# A nanobody against a bacterial blue light sensor

The target was a blue light sensor protein from the Comamonadaceae family of bacteria, possibly a single domain of it. The nanobody's site combined one face of a helix, a hydrophobic patch on the neighboring strands and a rim of acidic loops.

Target sequence: MNNEVLSQFAYHSTLAGGHGATCVGAIIKAARAFNATHGITGVLLFDGERFCQYIEGAPGALDTLVRRIRRDARHKDVVTLLHEPLYGGRRYPSWSMAFSDVDEDAIIGQMMASTPHAALALLKDRHLTLDIG

Starting nanobody: DVQLQESGGGSVQAGGSLTLSCTASGLTYRGYALGWYRQAPGKERELIATIFRGGSATYKDSVQGRFIITRDNTGDNTKSTVTLQMNRLKPEDTAVYYCNTARITTGEQTWGQGTRVTVSS

Computed backbone of the complex, before any changes:
């Protein structure tokens, strides 16, 4: 039996010291180019201090991206929420970035206090209500 | 459209202080970072300090501990004032200083006209 499966990865992390808006902008620009080229879909959330991202795609491309994410010195304290096969098709139609002000909405804090699946459901539910680009 | 009004600047002797101010208006999203860049003659423009709406700030290493960026937002989210307090100024700080906004989700930037700071020995 031949099944096409995707891979999925979610994590949260903290922006490393000495980096600011230009660094975050560079991360987003590189991510858009890479993800568009390699068929990676999902969402990146930034709240001014922390990142949280869900990505999905072909296993080879996704694993390459995961290794790059783990080695990236522009963030620290990377915690994996899940890294596993994805059955039943993509959850996101494209890759986008969203901003949630830490003092207005504590989405990343809520995700950190939740089980991985509850955190991903919260992200999916809330990301469309944020500043999305 | 985002509009920036800069003020401050001028000449000061080494060891002195100056304050730069910038009011950003037309902020239709919460995800604007505000900051200051500087450009010395013959050099590339470099980021000095940035501050997010929630107050998180980062600094270039060479100004850490000497410069303080602060941000005051209006309650309706349409305007913010960012201030750069520059202390213990050195001749190496001589440059044109630019206020900057960047929309985090798109990378779109708006620049001020620039304010000259001259630090004499």

Every structure and every effect on binding described here was computed, and none was measured. Residues are numbered sequentially along each chain, without an antibody numbering scheme. All mutations were in the nanobody, and each variant was built on and compared with the best design so far, called the current lead.

## The CDR loops around the hydrophobic patch

The first variant paired Ile104→Leu with Thr105→Ser in CDR3. Ile104 rested on the target's Phe46, Met97 and Phe99. Thr105 lay against target Met97, Ala98, Asp131 and Ile132, and its backbone hydrogen-bonded to Arg32. Predicted binding was about unchanged, so the starting design stayed the lead. The model could not place the variant reliably, leaving its contacts unknown.

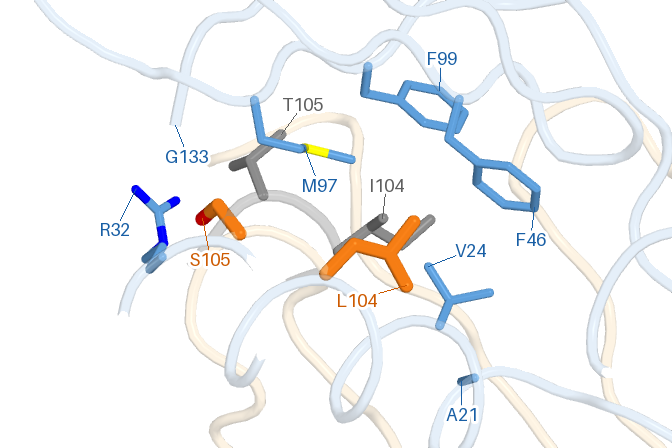
Ile104→Leu and Thr105→Ser near target Arg32, Phe46, Met97 and Phe99, with old side chains gray, new ones orange and target residues blue. Only one of the repeated predictions is pictured each time, with dashes for its possible hydrogen bonds; the text counts only contacts that most of the models share.

In CDR1, Gly31→Tyr put a large ring where glycine had only grazed target Phe99 and Asp131. This variant was predicted to bind more weakly. Its pose was uncertain, but there may have been too little room for the ring.

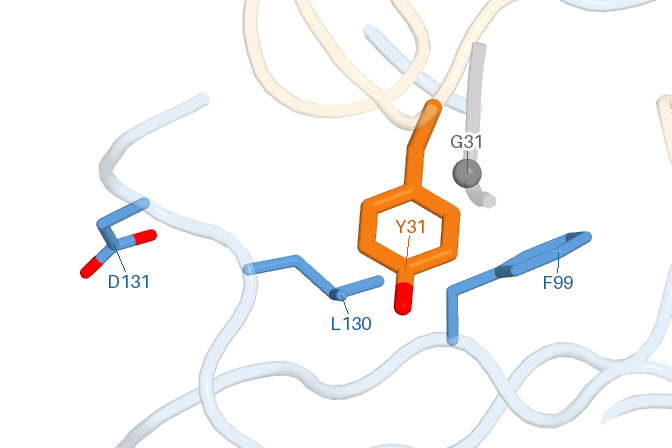
Gly31→Tyr near target Phe99, Leu130 and Asp131.

Next, Ile104→Leu came with Thr105→Ala, changing the residues on the hydrophobic patch and beside target Asp131. The pair was predicted to bind more weakly, with no dependable pose. It differed from the first variant only by serine's hydroxyl, hinting that this group was useful at binder position 105.

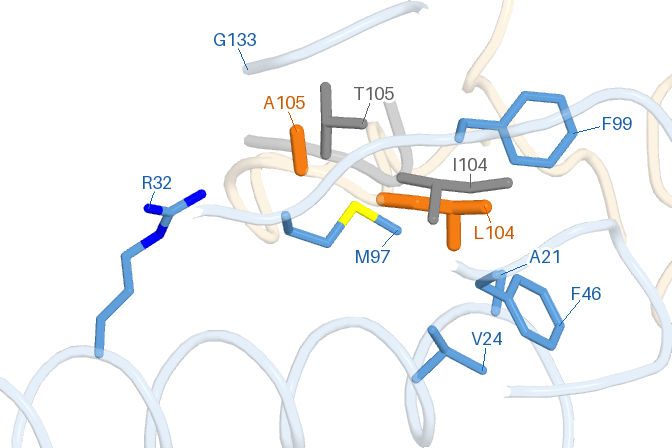
Ile104→Leu and Thr105→Ala near target Arg32, Phe46, Met97 and Phe99.

Thr50→Lys and Thr105→Leu replaced a CDR2 threonine touching target Gly20 and the CDR3 threonine near target Met97. The model predicted weaker binding and settled on no clear arrangement. Both new side chains were larger, and either could have been hard to accommodate.

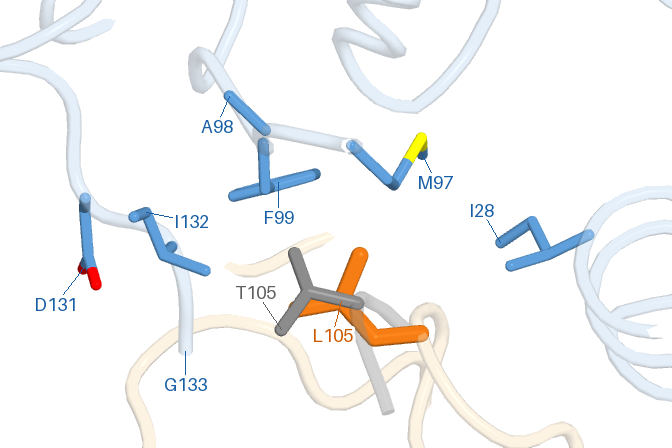
Thr105→Leu near target Met97, Ala98, Asp131 and Ile132.

Tyr29→Asp and Thr105→Ala altered two residues that leaned on target Asp131. Together they were predicted to weaken binding. No trustworthy structure emerged, although an aspartate facing another aspartate could be repelled, and the hydroxyl at binder position 105 was also gone.

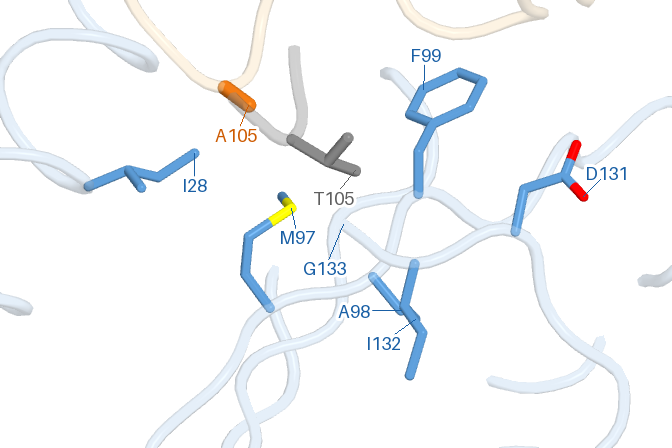
Thr105→Ala near target Met97, Asp131 and Ile132.

Ile104→Leu was then tested alone, at the contact with target Phe46, Met97 and Phe99. It was predicted to bind more weakly, again without a reliable pose. Leucine branches farther from the backbone than isoleucine and may have fitted less well, a cost that Thr105→Ser apparently offset in the first variant.

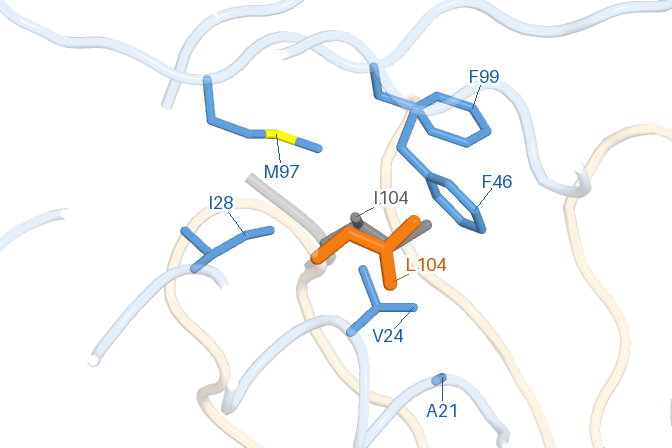
Ile104→Leu near target Phe46, Met97 and Phe99.

Phe52→Asn changed the CDR2 ring lying on target Ala21, Phe46 and Gly48, while Arg103→Lys changed the CDR3 salt bridge partner of target Asp131. Weaker binding was predicted, and the placement was unresolved. Lysine kept the charge, so the lost ring was a plausible cause, but neither mutation was tested alone.

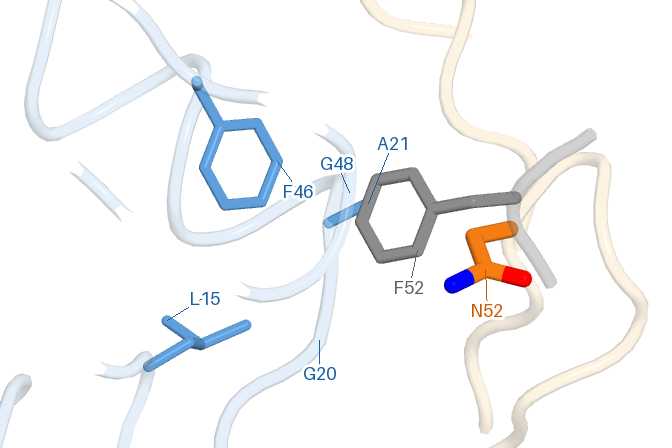
Phe52→Asn near target Ala21, Phe46 and Gly48.

## The helix face and the flanking loops

Ala102→Phe and Gly107→Glu enlarged two CDR3 residues that had no steady contact with the target. This variant was predicted to bind much more tightly and became the current lead. Phe102 covered the target helix at Ala21, Thr22 and Gly25, and Glu107 also reached Gly25. Elsewhere, binder Arg30 and Thr58 gained packing, while Tyr37 and Ser56 lost hydrogen bonds. Small helix residues leave an open surface, and covering it probably helped, though the credit belonged to the pair.

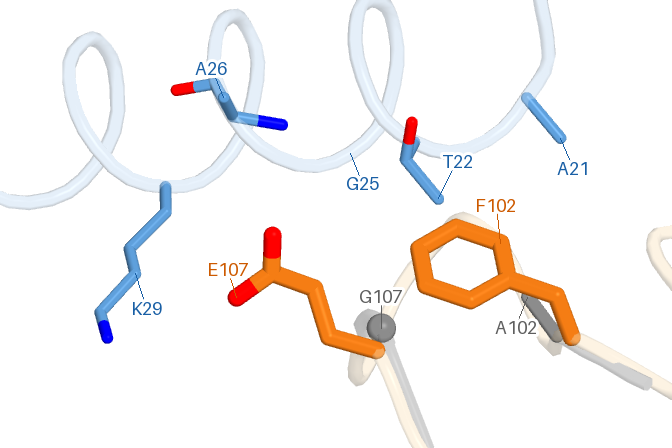
Ala102→Phe and Gly107→Glu near target Ala21, Thr22, Gly25 and Lys29.

Thr58→Asn and Phe102→Val followed. Thr58 in CDR2 lay along target Gly18, His19 and Gly20, and Phe102 spanned the helix face. The result was predicted to bind more weakly. Asn58 kept only a hydrogen bond to the backbone of target His19, and Val102 reached only target Ala21. Binder Gly31 and Thr105 lost backbone hydrogen bonds too. Reduced packing at either mutated site could have loosened the fit.

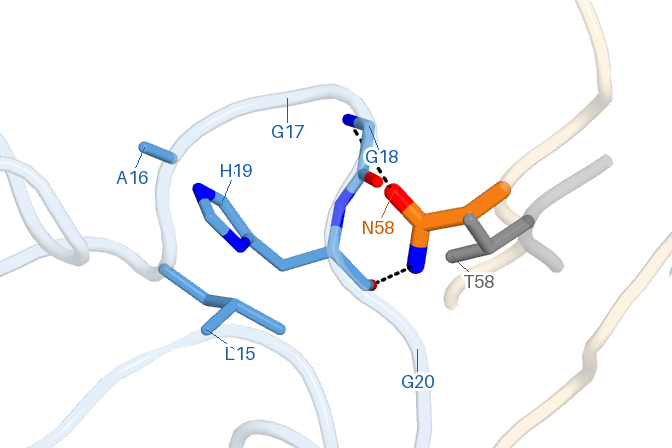
Thr58→Asn near target Gly18, His19 and Gly20.

Arg53→Ser shortened a CDR2 residue that packed against target Asp101 and formed a salt bridge with it. Binding was predicted to weaken. Serine made no lasting contact, and CDR1 lost interactions with target Glu104 and Asp131. The arginine's charge and reach probably helped secure this side of the interface.

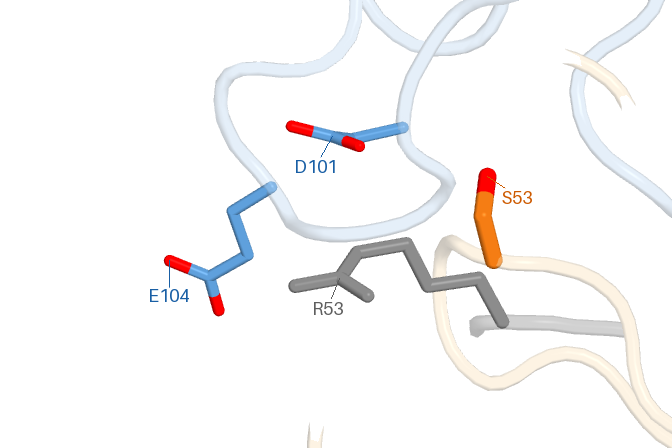
Arg53→Ser near target Asp101 and Glu104.

Gln109→His changed a CDR3 residue with no regular target contact. The variant was predicted to bind more tightly and took over as the current lead. Histidine made no steady contact either, and binder Thr58 stopped packing against target His19, so the contacts did not explain the gain.

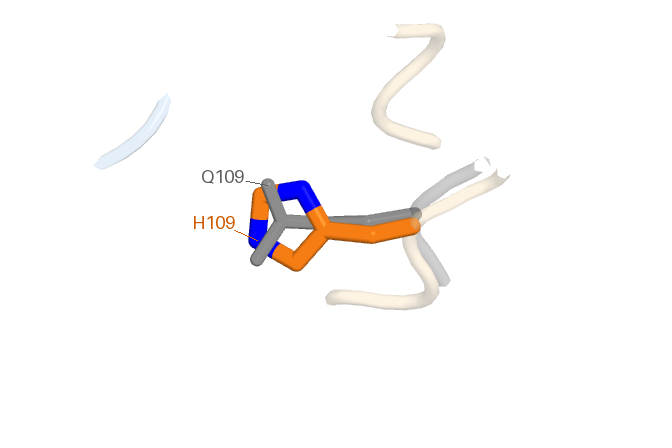
Gln109→His, with no target residue close enough to be drawn.

Thr50→Ile added hydrophobic bulk where threonine now just brushed target Ala21. The model predicted much weaker binding. Ile50 did pack against that alanine, and binder Arg30 and Ile104 gained contacts. However, binder Phe102 lost target Thr22, and Glu107 lost target Gly25 and a salt bridge to Lys29. The extra bulk may have shifted CDR3 away from the helix.

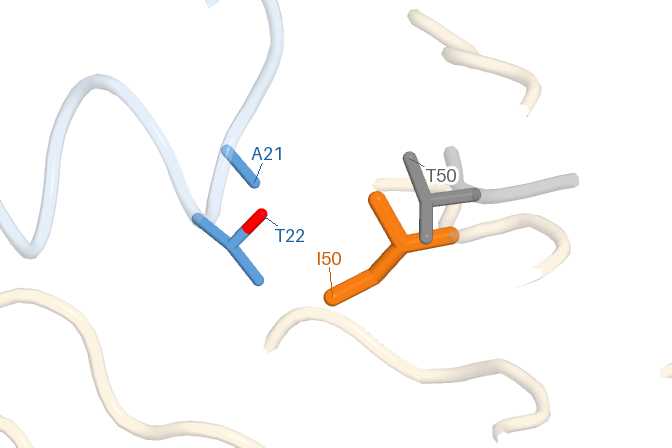
Thr50→Ile near target Ala21 and Thr22.

## The acidic rim and nearby strands

Arg30→Ala and Ile104→Arg came together. Arg30 in CDR1 touched target Phe99 and formed salt bridges with target Glu104 and Asp105, while Ile104 sat on target Val24 and Phe99. This combination was predicted to bind far more weakly and could not be placed with confidence. Removing a charge from the acidic rim and putting one into the hydrophobic patch could each have been costly.

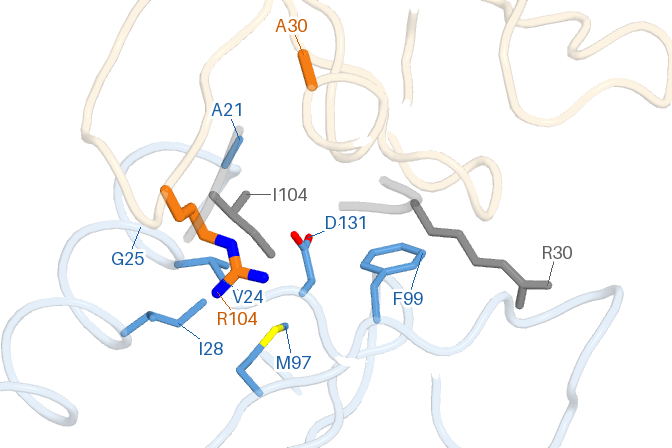
Ile104→Arg and Arg30→Ala, laid onto the earlier design's pose, near target Val24, Met97, Phe99 and Asp131.

Gly31→Arg and Ser56→Lys added positive charges. Gly31 skimmed target Phe99 and Asp131, and Ser56 in CDR2 hydrogen-bonded to target Glu49 and the backbone of Gly48. Much weaker binding was predicted. Yet Arg31 formed a salt bridge with target Asp131 and contacted Phe99 and Ile132, while Lys56 paired with target Glu49. These contacts did not account for the drop, though the earlier tyrosine result also suggested that binder position 31 tolerated bulk poorly.

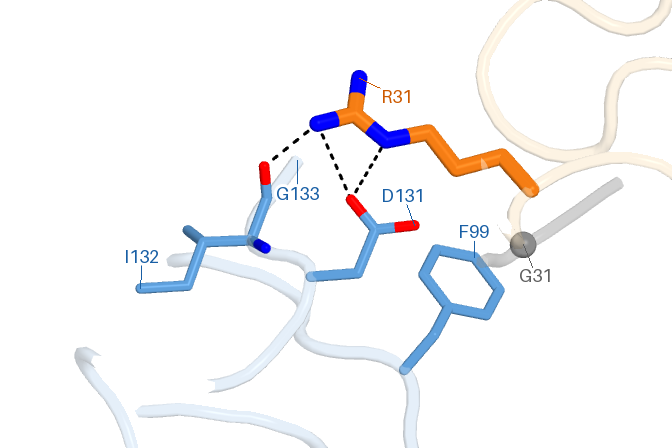
Gly31→Arg near target Phe99, Asp131 and Ile132.

Arg30→Tyr and Phe102→Tyr replaced the arginine bridging to target Glu104 and Asp105 and the ring on target Ala21 and Thr22. The variant was predicted to bind much more weakly. Tyr102 still covered the helix, and Tyr30 touched target Phe99 and Asp101, but offered Glu104 only a hydrogen bond. The lost salt bridges were a likely cause, although a penalty from the added hydroxyl on Tyr102 could not be excluded.

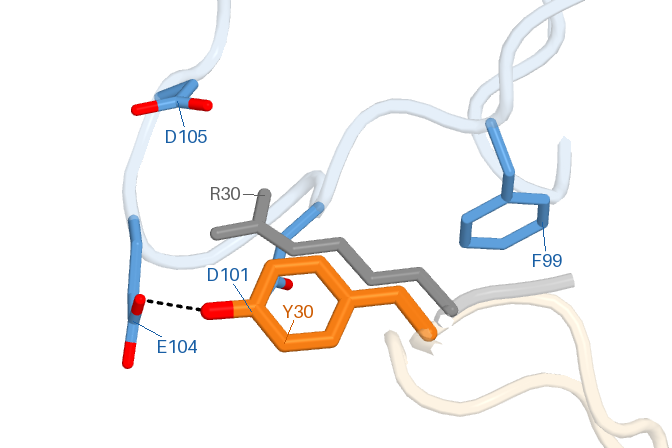
Arg30→Tyr near target Phe99, Asp101, Glu104 and Asp105.

Arg53→Leu put a hydrophobic residue in place of the salt bridge to target Asp101. It was predicted to bind more weakly. Like serine, leucine found no steady partner, supporting the idea that this position needed a long, positive side chain.

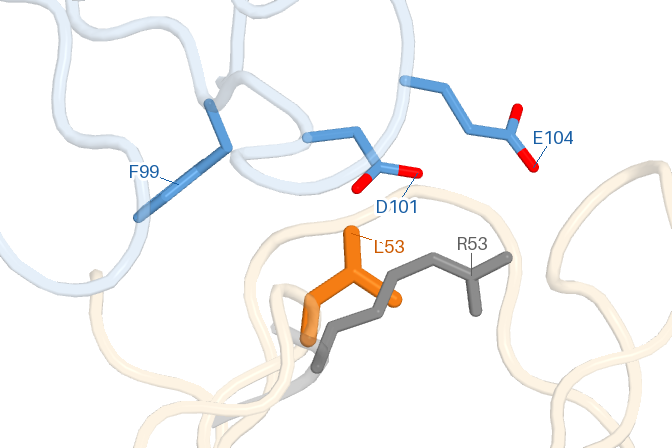
Arg53→Leu near target Phe99, Asp101 and Glu104.

## CDR3 and CDR2 across the helix and strands

Thr105→Ser was combined with Glu107→Tyr. In the current lead, Thr105 rested on target Asp131, while Glu107 touched target Gly25 and formed a salt bridge with Lys29. The pair was predicted to bind more tightly and was carried forward. Ser105 hydrogen-bonded to target Asp131, and regained the packing on Met97 and the backbone bond to Arg32. Tyr107 spread over target Thr22, Gly25 and Ala26. A better-placed hydroxyl and broader helix coverage may together have outweighed the lost salt bridge.

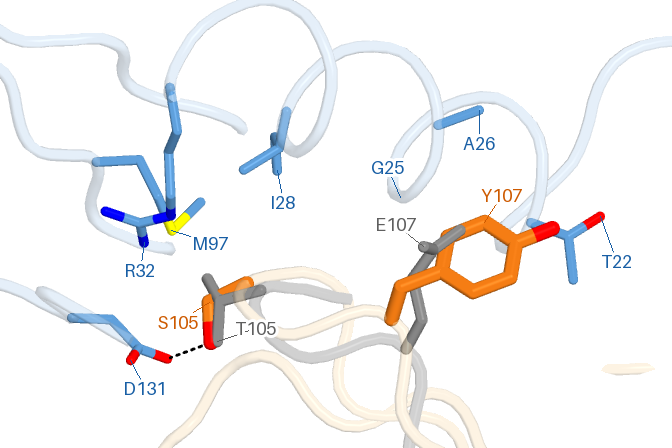
Thr105→Ser and Glu107→Tyr near target Thr22, Gly25, Ala26, Arg32, Met97 and Asp131.

Phe52→Ser and Arg53→His changed adjacent CDR2 residues, the ring on target Ala21, Phe46, Gly48 and Phe99 and the arginine paired with target Asp101. Far weaker binding was predicted, with no reliable pose. Serine was presumably too small to cover the patch, and histidine, shorter and mostly neutral, a poor substitute for arginine.

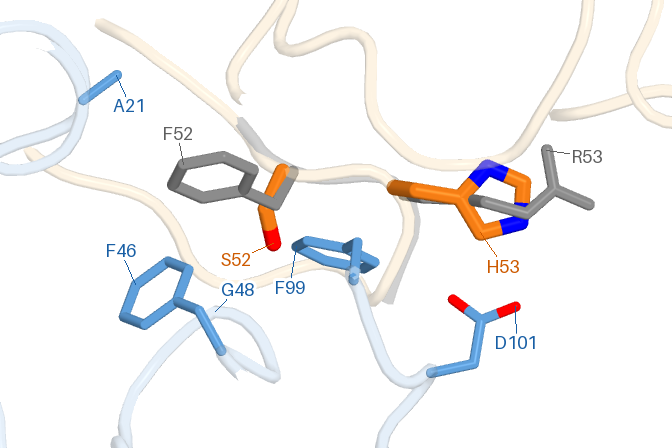
Phe52→Ser and Arg53→His, laid onto the earlier design's pose, near target Ala21, Phe46, Phe99 and Asp101.

## The whole interface

The best design carried Ala102→Phe, Thr105→Ser, Gly107→Tyr (by way of glutamate) and Gln109→His, all in CDR3. It was predicted to bind much more tightly than the starting nanobody, with a confidently modelled interface.

Final nanobody: DVQLQESGGGSVQAGGSLTLSCTASGLTYRGYALGWYRQAPGKERELIATIFRGGSATYKDSVQGRFIITRDNTGDNTKSTVTLQMNRLKPEDTAVYYCNTFRISTYEHTWGQGTRVTVSS

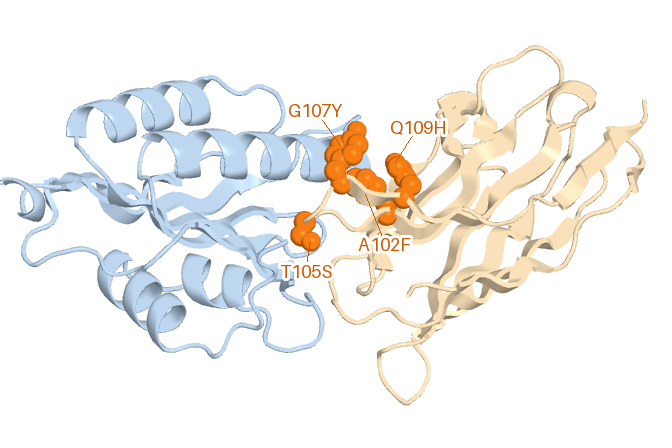
The final complex, with the target pale blue, the binder pale orange and side chains that differ from the start as orange spheres.

The predictions favored a binder with hydrophobic residues at the center and positive ones at the rim. Binder Phe102 and Tyr107 laid aromatic rings over the target helix from Ala21 to Ala26. Binder Phe52 covered target Phe46 and Phe99, while Ile104 met target Val24, Ile28 and Met97. At the rim, binder Arg30, Arg53 and Arg103 paired with the target's acidic Asp101, Glu104 and Asp131, and the small hydroxyl side chain of binder Ser105 also engaged Asp131. His109 was favored for no evident reason.

The predictions argued against bulk at binder positions 31 and 50, leucine or arginine at 104, small polar residues at 52, and giving up the arginines at 30 and 53. Only Gly31→Tyr, Thr50→Ile, Ile104→Leu and the serine and leucine at 53 were tested singly, so the other cautions are less certain.